The target is Mth938 domain-containing protein: MTSPEIASLSWGQMKVKGSNTTYKDCKVWPGGSRTWDWRETGTEHSPGVQPADVKEVVEKGVQTLVIGRGMSEALKVPSSTVEYLKKHGIDVRVLQTEQAVKEYNALVAQGVRVGGVFHSTC

The starting nanobody, numbered sequentially along its chain: EVQLVESGGGVVQPGRSLRLSCAASGFTFSSYAIHWVRQAPGKGLEWIGNIDKSGPIDYNPSLKSLVTISRDDSTNTLYLQMNSLRAEDTAIYYCARDDPEDSDHGPGPGGVDSWGKGTLVTVSS

Backbone model:
């Protein structure tokens, strides 16, 4: 399964190629995407993204995981989450979401098994 | 019926200050994250800041020194104070309700579920 291209990004809206869902918060992996529902894990902007938020994407088998931390970088990514990804041998990229989408799509174009979690509002 | 009504816009000289209001009805402010967002002519939406459902206020780092967000829970009104206005601050200013459950970014198609009609601010020398 290949990583799907992110088709569009605007403030509060993301579309992923092959999905009919418009996302605010989005998980993507080789072969799929779904809503990143912060209620499942109890995530808030601070202390930020938890290992549980990325675990599903990790389990789909990725070489690189891109984290989009918001259009204005309001979402924190604590070191515990970065270390969790490193322990699983995953190259992690933490970026402002516009930059994160560009990086993700570049990796898709290179054929990398890339996944990500993206926050499209603040 | 959920409504957000922005007011306080108008024509203002550079260097002046302006306070905008966002009056909410049909829901309880403290149960939602509410954002200030603006759109300059011919540009995309720019996030200014928000107030979280539990009360914390966050700002766009590029605007943080120029703006202050506050609220009055007794009137369900959110305020945006803007200082030292410049021509590039000319925009339509919106308030927007974010549809969360236990966080300020809960799931839902399109995410942000209610927008005001906006109030125009024109900074003209």
């Amino acid at each position: 399964m290949t990583s799907p291209e992110i088709a569009s990004l605007s403030w509060g809206q993301m579309k992923v190629k092959g999905s009919n869902t418009t996302y605010k918060d989005c998980k993507v992996w080789p072969g799929g995407s779904r809503t990143w529902d912060w209620r499942e894990t109890g995530t808030e902007h601070s202390p930020g993204v938890q290992p549980a938020d990325v675990k599903e994407v990790v389990e789909k088998g990725v070489q690189t995981l891109v984290i989009g931390r918001g259009m204005s970088e309001a979402l924190k990514v604590p070191s515990s989450t970065v270390e969790y990804l490193k322990k699983h041998g995953i190259d992690v990229r933490v970026l402002q979401t516009e930059q994160a989408v560009k990086e993700y799509n570049a990796l898709v174009a290179q054929g990398v098994r890339v996944g990500g979690v993206f926050h499209s509002t603040c | 019926e959920v409504q957000l009504v922005e007011s306080g816009g108008g024509v203002v000289q550079p260097g002046r200050s302006l306070r905008l209001s966002c009056a909410a009805s049909g829901f309880t402010f403290s149960s939602y994250a509410i954002h200030w967002v603006r759109q300059a002519p011919g540009k995309g939406l720019e996030w200014i800041g928000n107030i979280d459902k539990s009360g914390p206020i966050d700002y766009n780092p590029s605007l943080k020194s120029l703006v202050t967000i506050s609220r009055d829970d007794s009137t369900n009104t959110l305020y945006l104070q803007m200082n030292s206005l410049r021509a590039e601050d000319t925009a339509i200013y919106y308030c927007a309700r974010d549809d969360p459950e236990d966080s300020d970014h809960g799931p839902g198609p399109g995410g942000v579920d209610s927008w005001g009609k906006g109030t125009l601010v024109t900074v003209s020398s």

All structures and binding outcomes here are computational estimates, and none has been measured.

## Positions 50, 106 and 107

Does the binder gain or lose from arginine in place of Asn50 (CDR2), glutamate in place of Gly106 and methionine in place of Pro107 (both CDR3)? It loses predicted affinity. Of the original residues, only Pro107 reaches the target, grazing Thr35. The variant cannot be placed reliably, so the cause is unclear, and the starting sequence remains the working design.

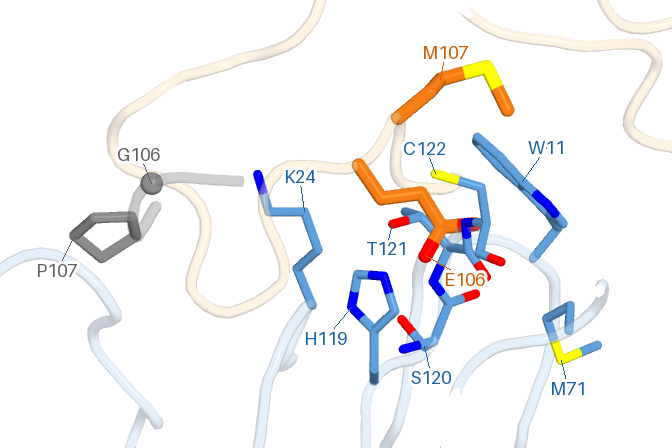
Methionine 107 and glutamate 106 near target Trp11, Lys24 and His119, with old side chains gray, new ones orange and target residues blue. These views use one predicted model apiece and draw its polar contacts as dashes; the text goes by what most predictions agree on, which may be fewer bonds.

## Position 98

Glutamate in place of Asp98 in CDR3: keep or toss? Toss; predicted binding worsens. Asp98 forms a salt bridge with target Lys24, while the variant finds no convincing fit. The charge is unchanged, which suggests that side-chain length matters here.

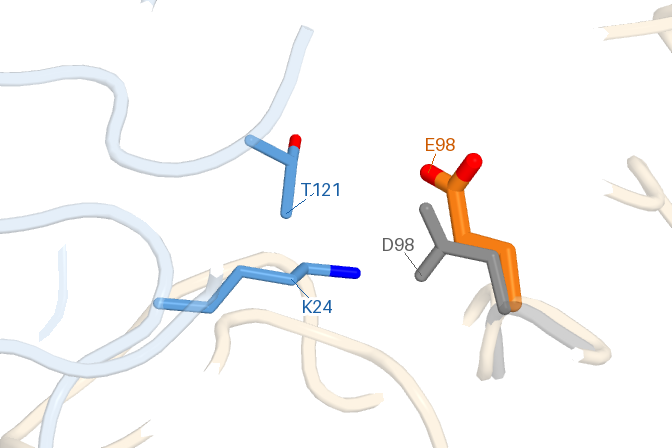
Glutamate in place of Asp98, with target Lys24 and Thr121.

## Positions 35, 99 and 104

What's the verdict on leucine in place of His35 (CDR1), glycine in place of Asp99 and serine in place of Asp104 (both CDR3)? Unfavourable, with weaker predicted binding and an uncertain pose. His35 rests against target Trp11, and both aspartates brush target Lys24. Losing either the ring packing or the negative charge could be responsible.

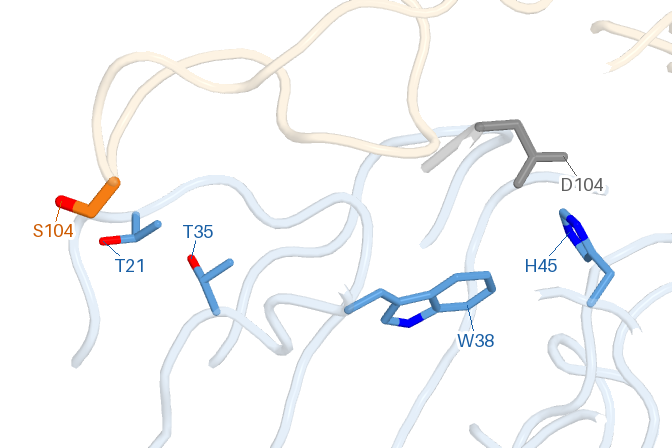
Serine in place of Asp104, with target Thr35, Trp38 and His45.

## Position 107

Is tyrosine in place of Pro107 positive, negative or null for affinity? Strongly positive, the prediction says, and it enters the working design. Proline grazes target Thr35; tyrosine has no consistent partner, and the binder shifts position. Direct contacts do not explain the gain, though removing a rigid proline may let CDR3 settle differently.

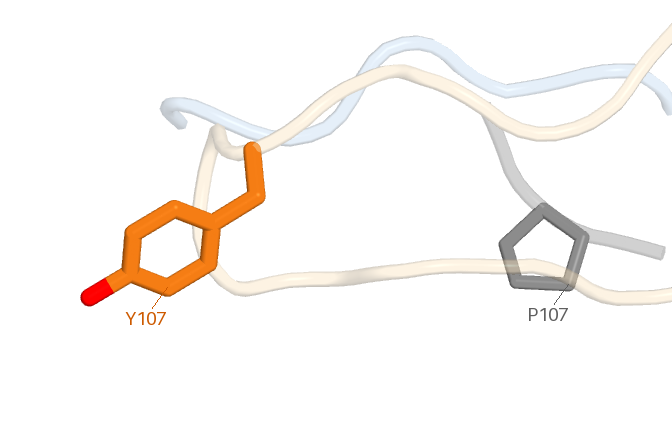
Tyrosine in place of the binder's Pro107.

## Positions 100, 110 and 111

Do aspartate in place of Pro100, aspartate in place of Gly110 and leucine in place of Gly111 make the binder less effective? Yes, far less in the model, with no dependable pose. The original CDR3 residues lightly touch target Lys24 and Thr22. Added bulk or charge may disrupt the loop, but no single change can be blamed.

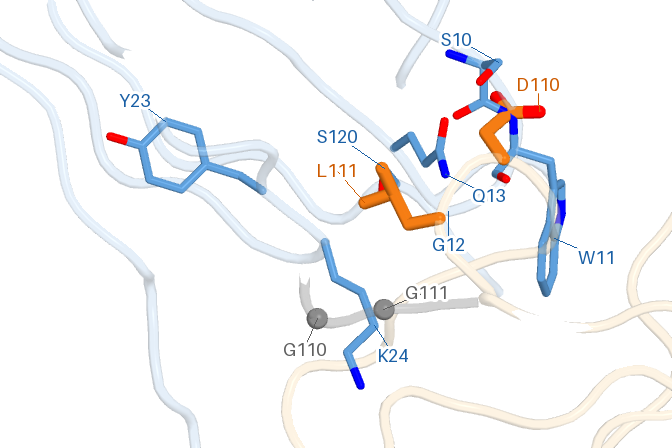
Aspartate 110 and leucine 111, with target Trp11, Gln13 and Lys24.

## Position 102

How does asparagine in place of Asp102 fare against the working design? It is predicted to fare far worse. This CDR3 aspartate has no lasting hold on the target and the variant's placement is uncertain, so contacts do not explain why removing the charge costs so much.

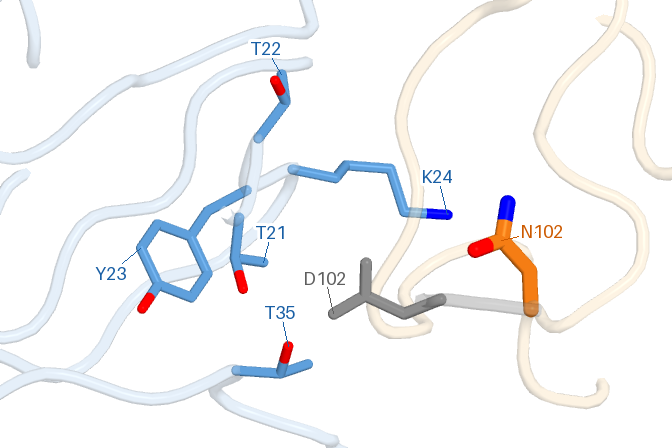
Asparagine in place of Asp102, with target Thr22, Tyr23 and Lys24.

## Position 56

Does lysine in place of Pro56 in CDR2 help or harm? It helps predicted binding and joins the working design. Where proline has no regular partner, lysine forms a salt bridge with target Glu44, and the pose shifts. Its long, positive side chain appears well suited to this acidic loop residue.

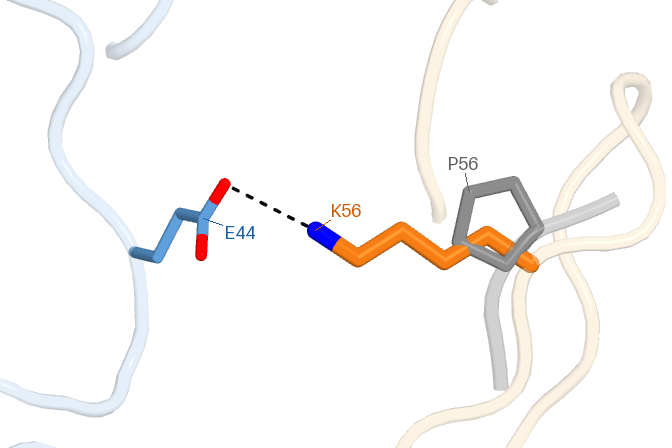
Lysine in place of Pro56, with target Glu44.

## Position 107 again

Glycine in place of Tyr107: keep or toss? Either; predicted binding is about the same, and the working design retains tyrosine. Tyrosine only skims target Lys24, Asp25 and Trp38, and glycine still skims the first two. At this stage the ring seems to contribute little.

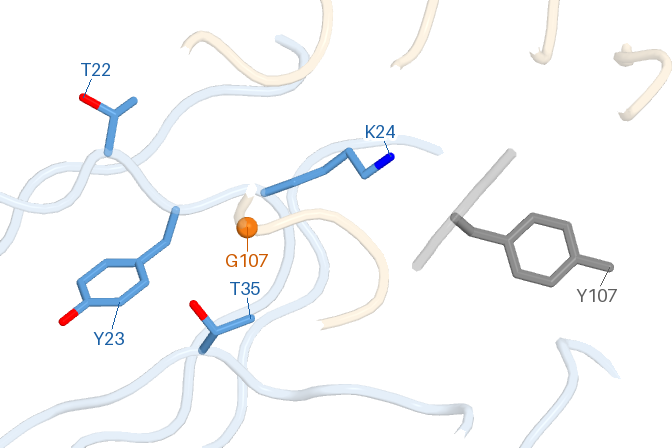
Glycine in place of Tyr107, with target Thr22, Lys24 and Thr35.

## Position 108

What's the verdict on glutamate in place of Gly108 in CDR3? Unfavourable, with weaker modelled binding. Neither residue engages the target steadily, but the binder's framework Trp47 loses its packing against target His45, so the harm may be indirect.

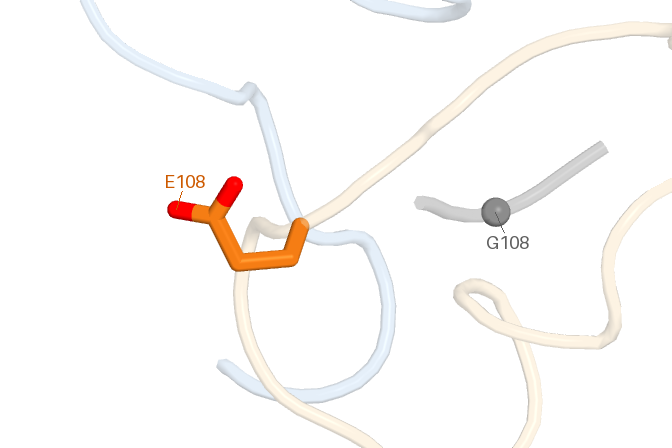
Glutamate in place of the binder's Gly108.

## Position 58

How does leucine in place of Asp58 in CDR2 rate for affinity? Strongly negative, as computed. Aspartate hydrogen-bonds to target His45, while the variant has no trustworthy pose. Leucine's nonpolar side chain cannot make that bond, which probably contributes to the loss.

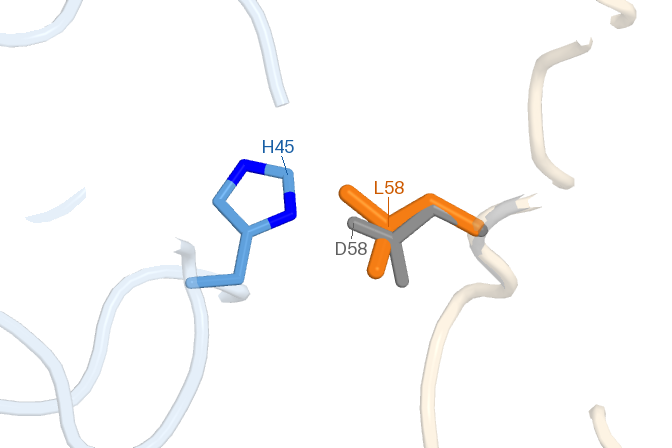
Leucine in place of Asp58, with target His45.

## Positions 104, 107 and 111

Do asparagine in place of Asp104, phenylalanine in place of Tyr107 and glutamine in place of Gly111 weaken binding? Yes, greatly, according to the prediction. The pose shifts, and position 104, previously unengaged, hydrogen-bonds to target Asp25, Trp36 and Trp38. Phe107 trades tyrosine's light contacts for a backbone hydrogen bond to target Trp11, while position 111 stays free.

However, binder His35 and Val37 come away from target Trp11, and binder Trp47 from target His45. The new contacts apparently cannot compensate for that packing.

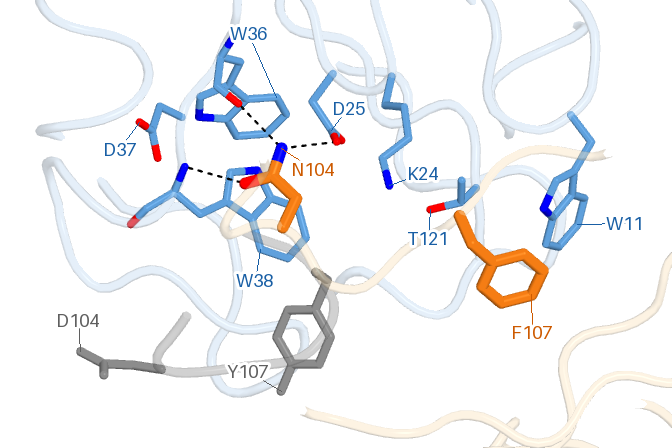
Asparagine 104 and phenylalanine 107, with target Trp11, Asp25 and Trp38.

## Positions 29, 109 and 111

How does the binder fare with leucine in place of Phe29 (CDR1), tyrosine in place of Pro109 and histidine in place of Gly111 (both CDR3)? Far better in predicted binding, and all three enter the working design. None of the old residues holds a steady contact, nor does Leu29. Tyr109 lies against target Thr35 and Asp37 and hydrogen-bonds through its backbone to Lys24, while His111 meets target Gln13 and Thr22.

Nearby, binder Gly106 gains a backbone hydrogen bond to target Lys24, and Tyr107 now sits against target His119 and Cys122. The new rings plausibly help seat the whole loop, though the credit cannot be divided among the changes.

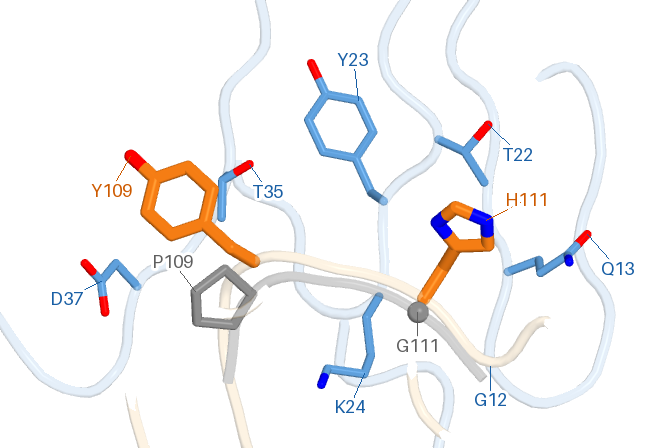
Tyrosine 109 and histidine 111, with target Gln13, Thr22, Lys24, Thr35 and Asp37.

## Isoleucine at 107

Does isoleucine in place of Tyr107 help or harm? It harms predicted binding. Tyrosine now nestles among target Trp38, His45, His119 and Cys122, whereas isoleucine leans on Arg39 instead. Binder residues 106, 108 and 109 also lose their backbone hydrogen bonds to target Lys24 and Asp25. The ring, earlier dispensable, now seems to anchor the loop.

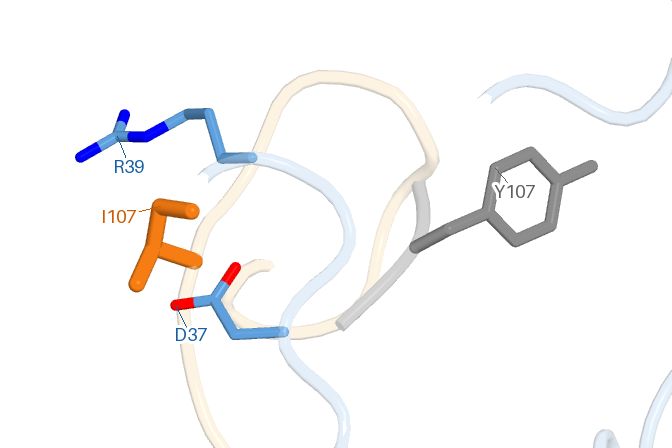
Isoleucine in place of Tyr107, with target Asp37 and Arg39.

## Position 112

Leucine in place of Val112 in CDR3: keep or toss? Toss; predicted binding worsens sharply, and no reliable pose emerges. Valine fits against target Trp11 and Gly12, with its backbone hydrogen-bonded to Gly12 and Gln13. The longer leucine may not fit so close to the target's main chain.

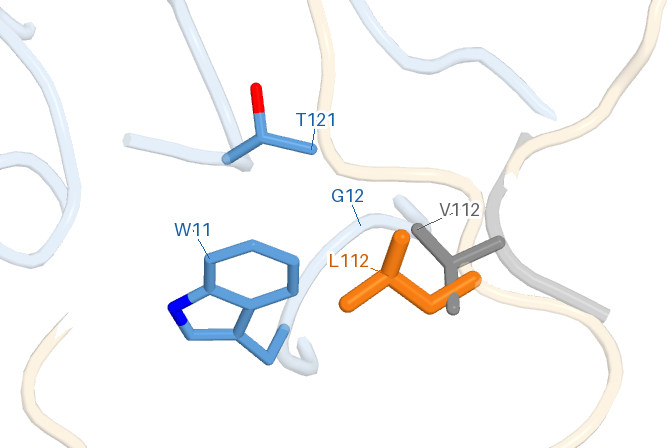
Leucine in place of Val112, with target Trp11, Gly12 and Thr121.

## Position 110

What's the verdict on serine in place of Gly110 in CDR3? Unfavourable, with weaker binding expected. The main-chain hydrogen bond with target Lys24 survives, but binder Gly106 loses its own bond to Lys24, and Tyr107 slips off target Trp38 and His45. Even a small side chain here may distort the loop.

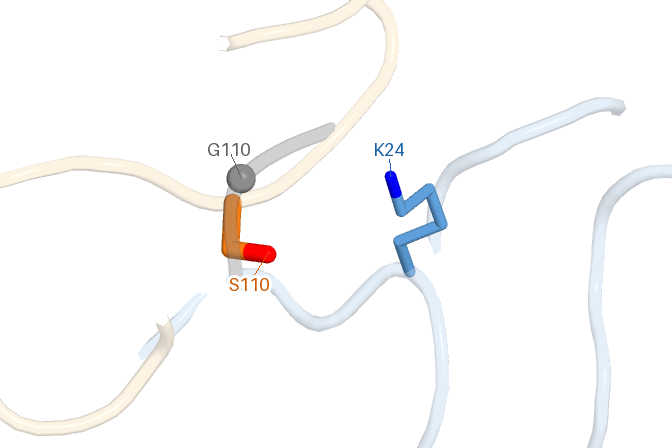
Serine in place of Gly110, with target Lys24.

## Positions 35, 108 and 111

How do asparagine in place of His35, lysine in place of Gly108 and glutamate in place of His111 rate for affinity? Strongly negative in the model, with the pose left unresolved. In the working design, His35 meets target Trp11, the Gly108 backbone bonds to target Asp25, and His111 covers target Gln13 and Thr22. Disturbing any of these could account for the drop.

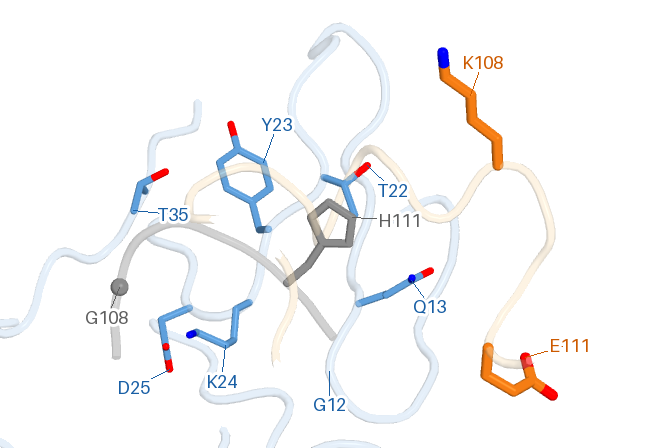
Lysine 108 and glutamate 111, with target Gln13, Thr22, Lys24 and Asp25.

## What the predictions favour

The best-ranked design carries Leu29, Lys56, Tyr107, Tyr109 and His111. Its interface is confidently modelled, and it is predicted to bind far better than the start.

Its sequence: EVQLVESGGGVVQPGRSLRLSCAASGFTLSSYAIHWVRQAPGKGLEWIGNIDKSGKIDYNPSLKSLVTISRDDSTNTLYLQMNSLRAEDTAIYYCARDDPEDSDHGYGYGHVDSWGKGTLVTVSS

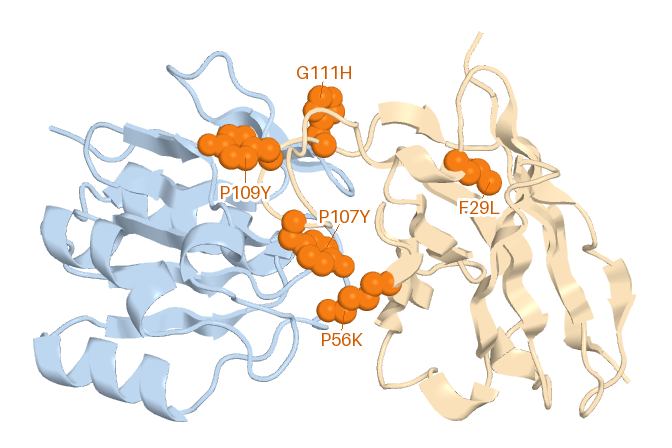
The final complex, with the target pale blue, the binder pale orange and side chains that differ from the start as orange spheres.

The predictions favour a binder that surrounds target Trp11 with rings and nonpolar side chains: His35 and Val112, together with framework Val37, Leu45, Trp47 and Trp115. Polar partners complete the fit, with a short acid at 98 for target Lys24, a lysine at 56 for target Glu44 and an aspartate at 58 for target His45.

In CDR3, they favour glycines at 106, 108 and 110 alternating with aromatic residues at 107, 109 and 111. The backbone of this stretch hydrogen-bonds to target Lys24 and Asp25, while its rings cover the surrounding surface.

They disfavour longer side chains at 98 and 112, glutamate at 108, serine at 110, isoleucine at 107, and removal of the acids at 58 and 102, even though Asp102 has no steady partner. They also suggest avoiding new contacts that come at the cost of packing around target Trp11 and His45.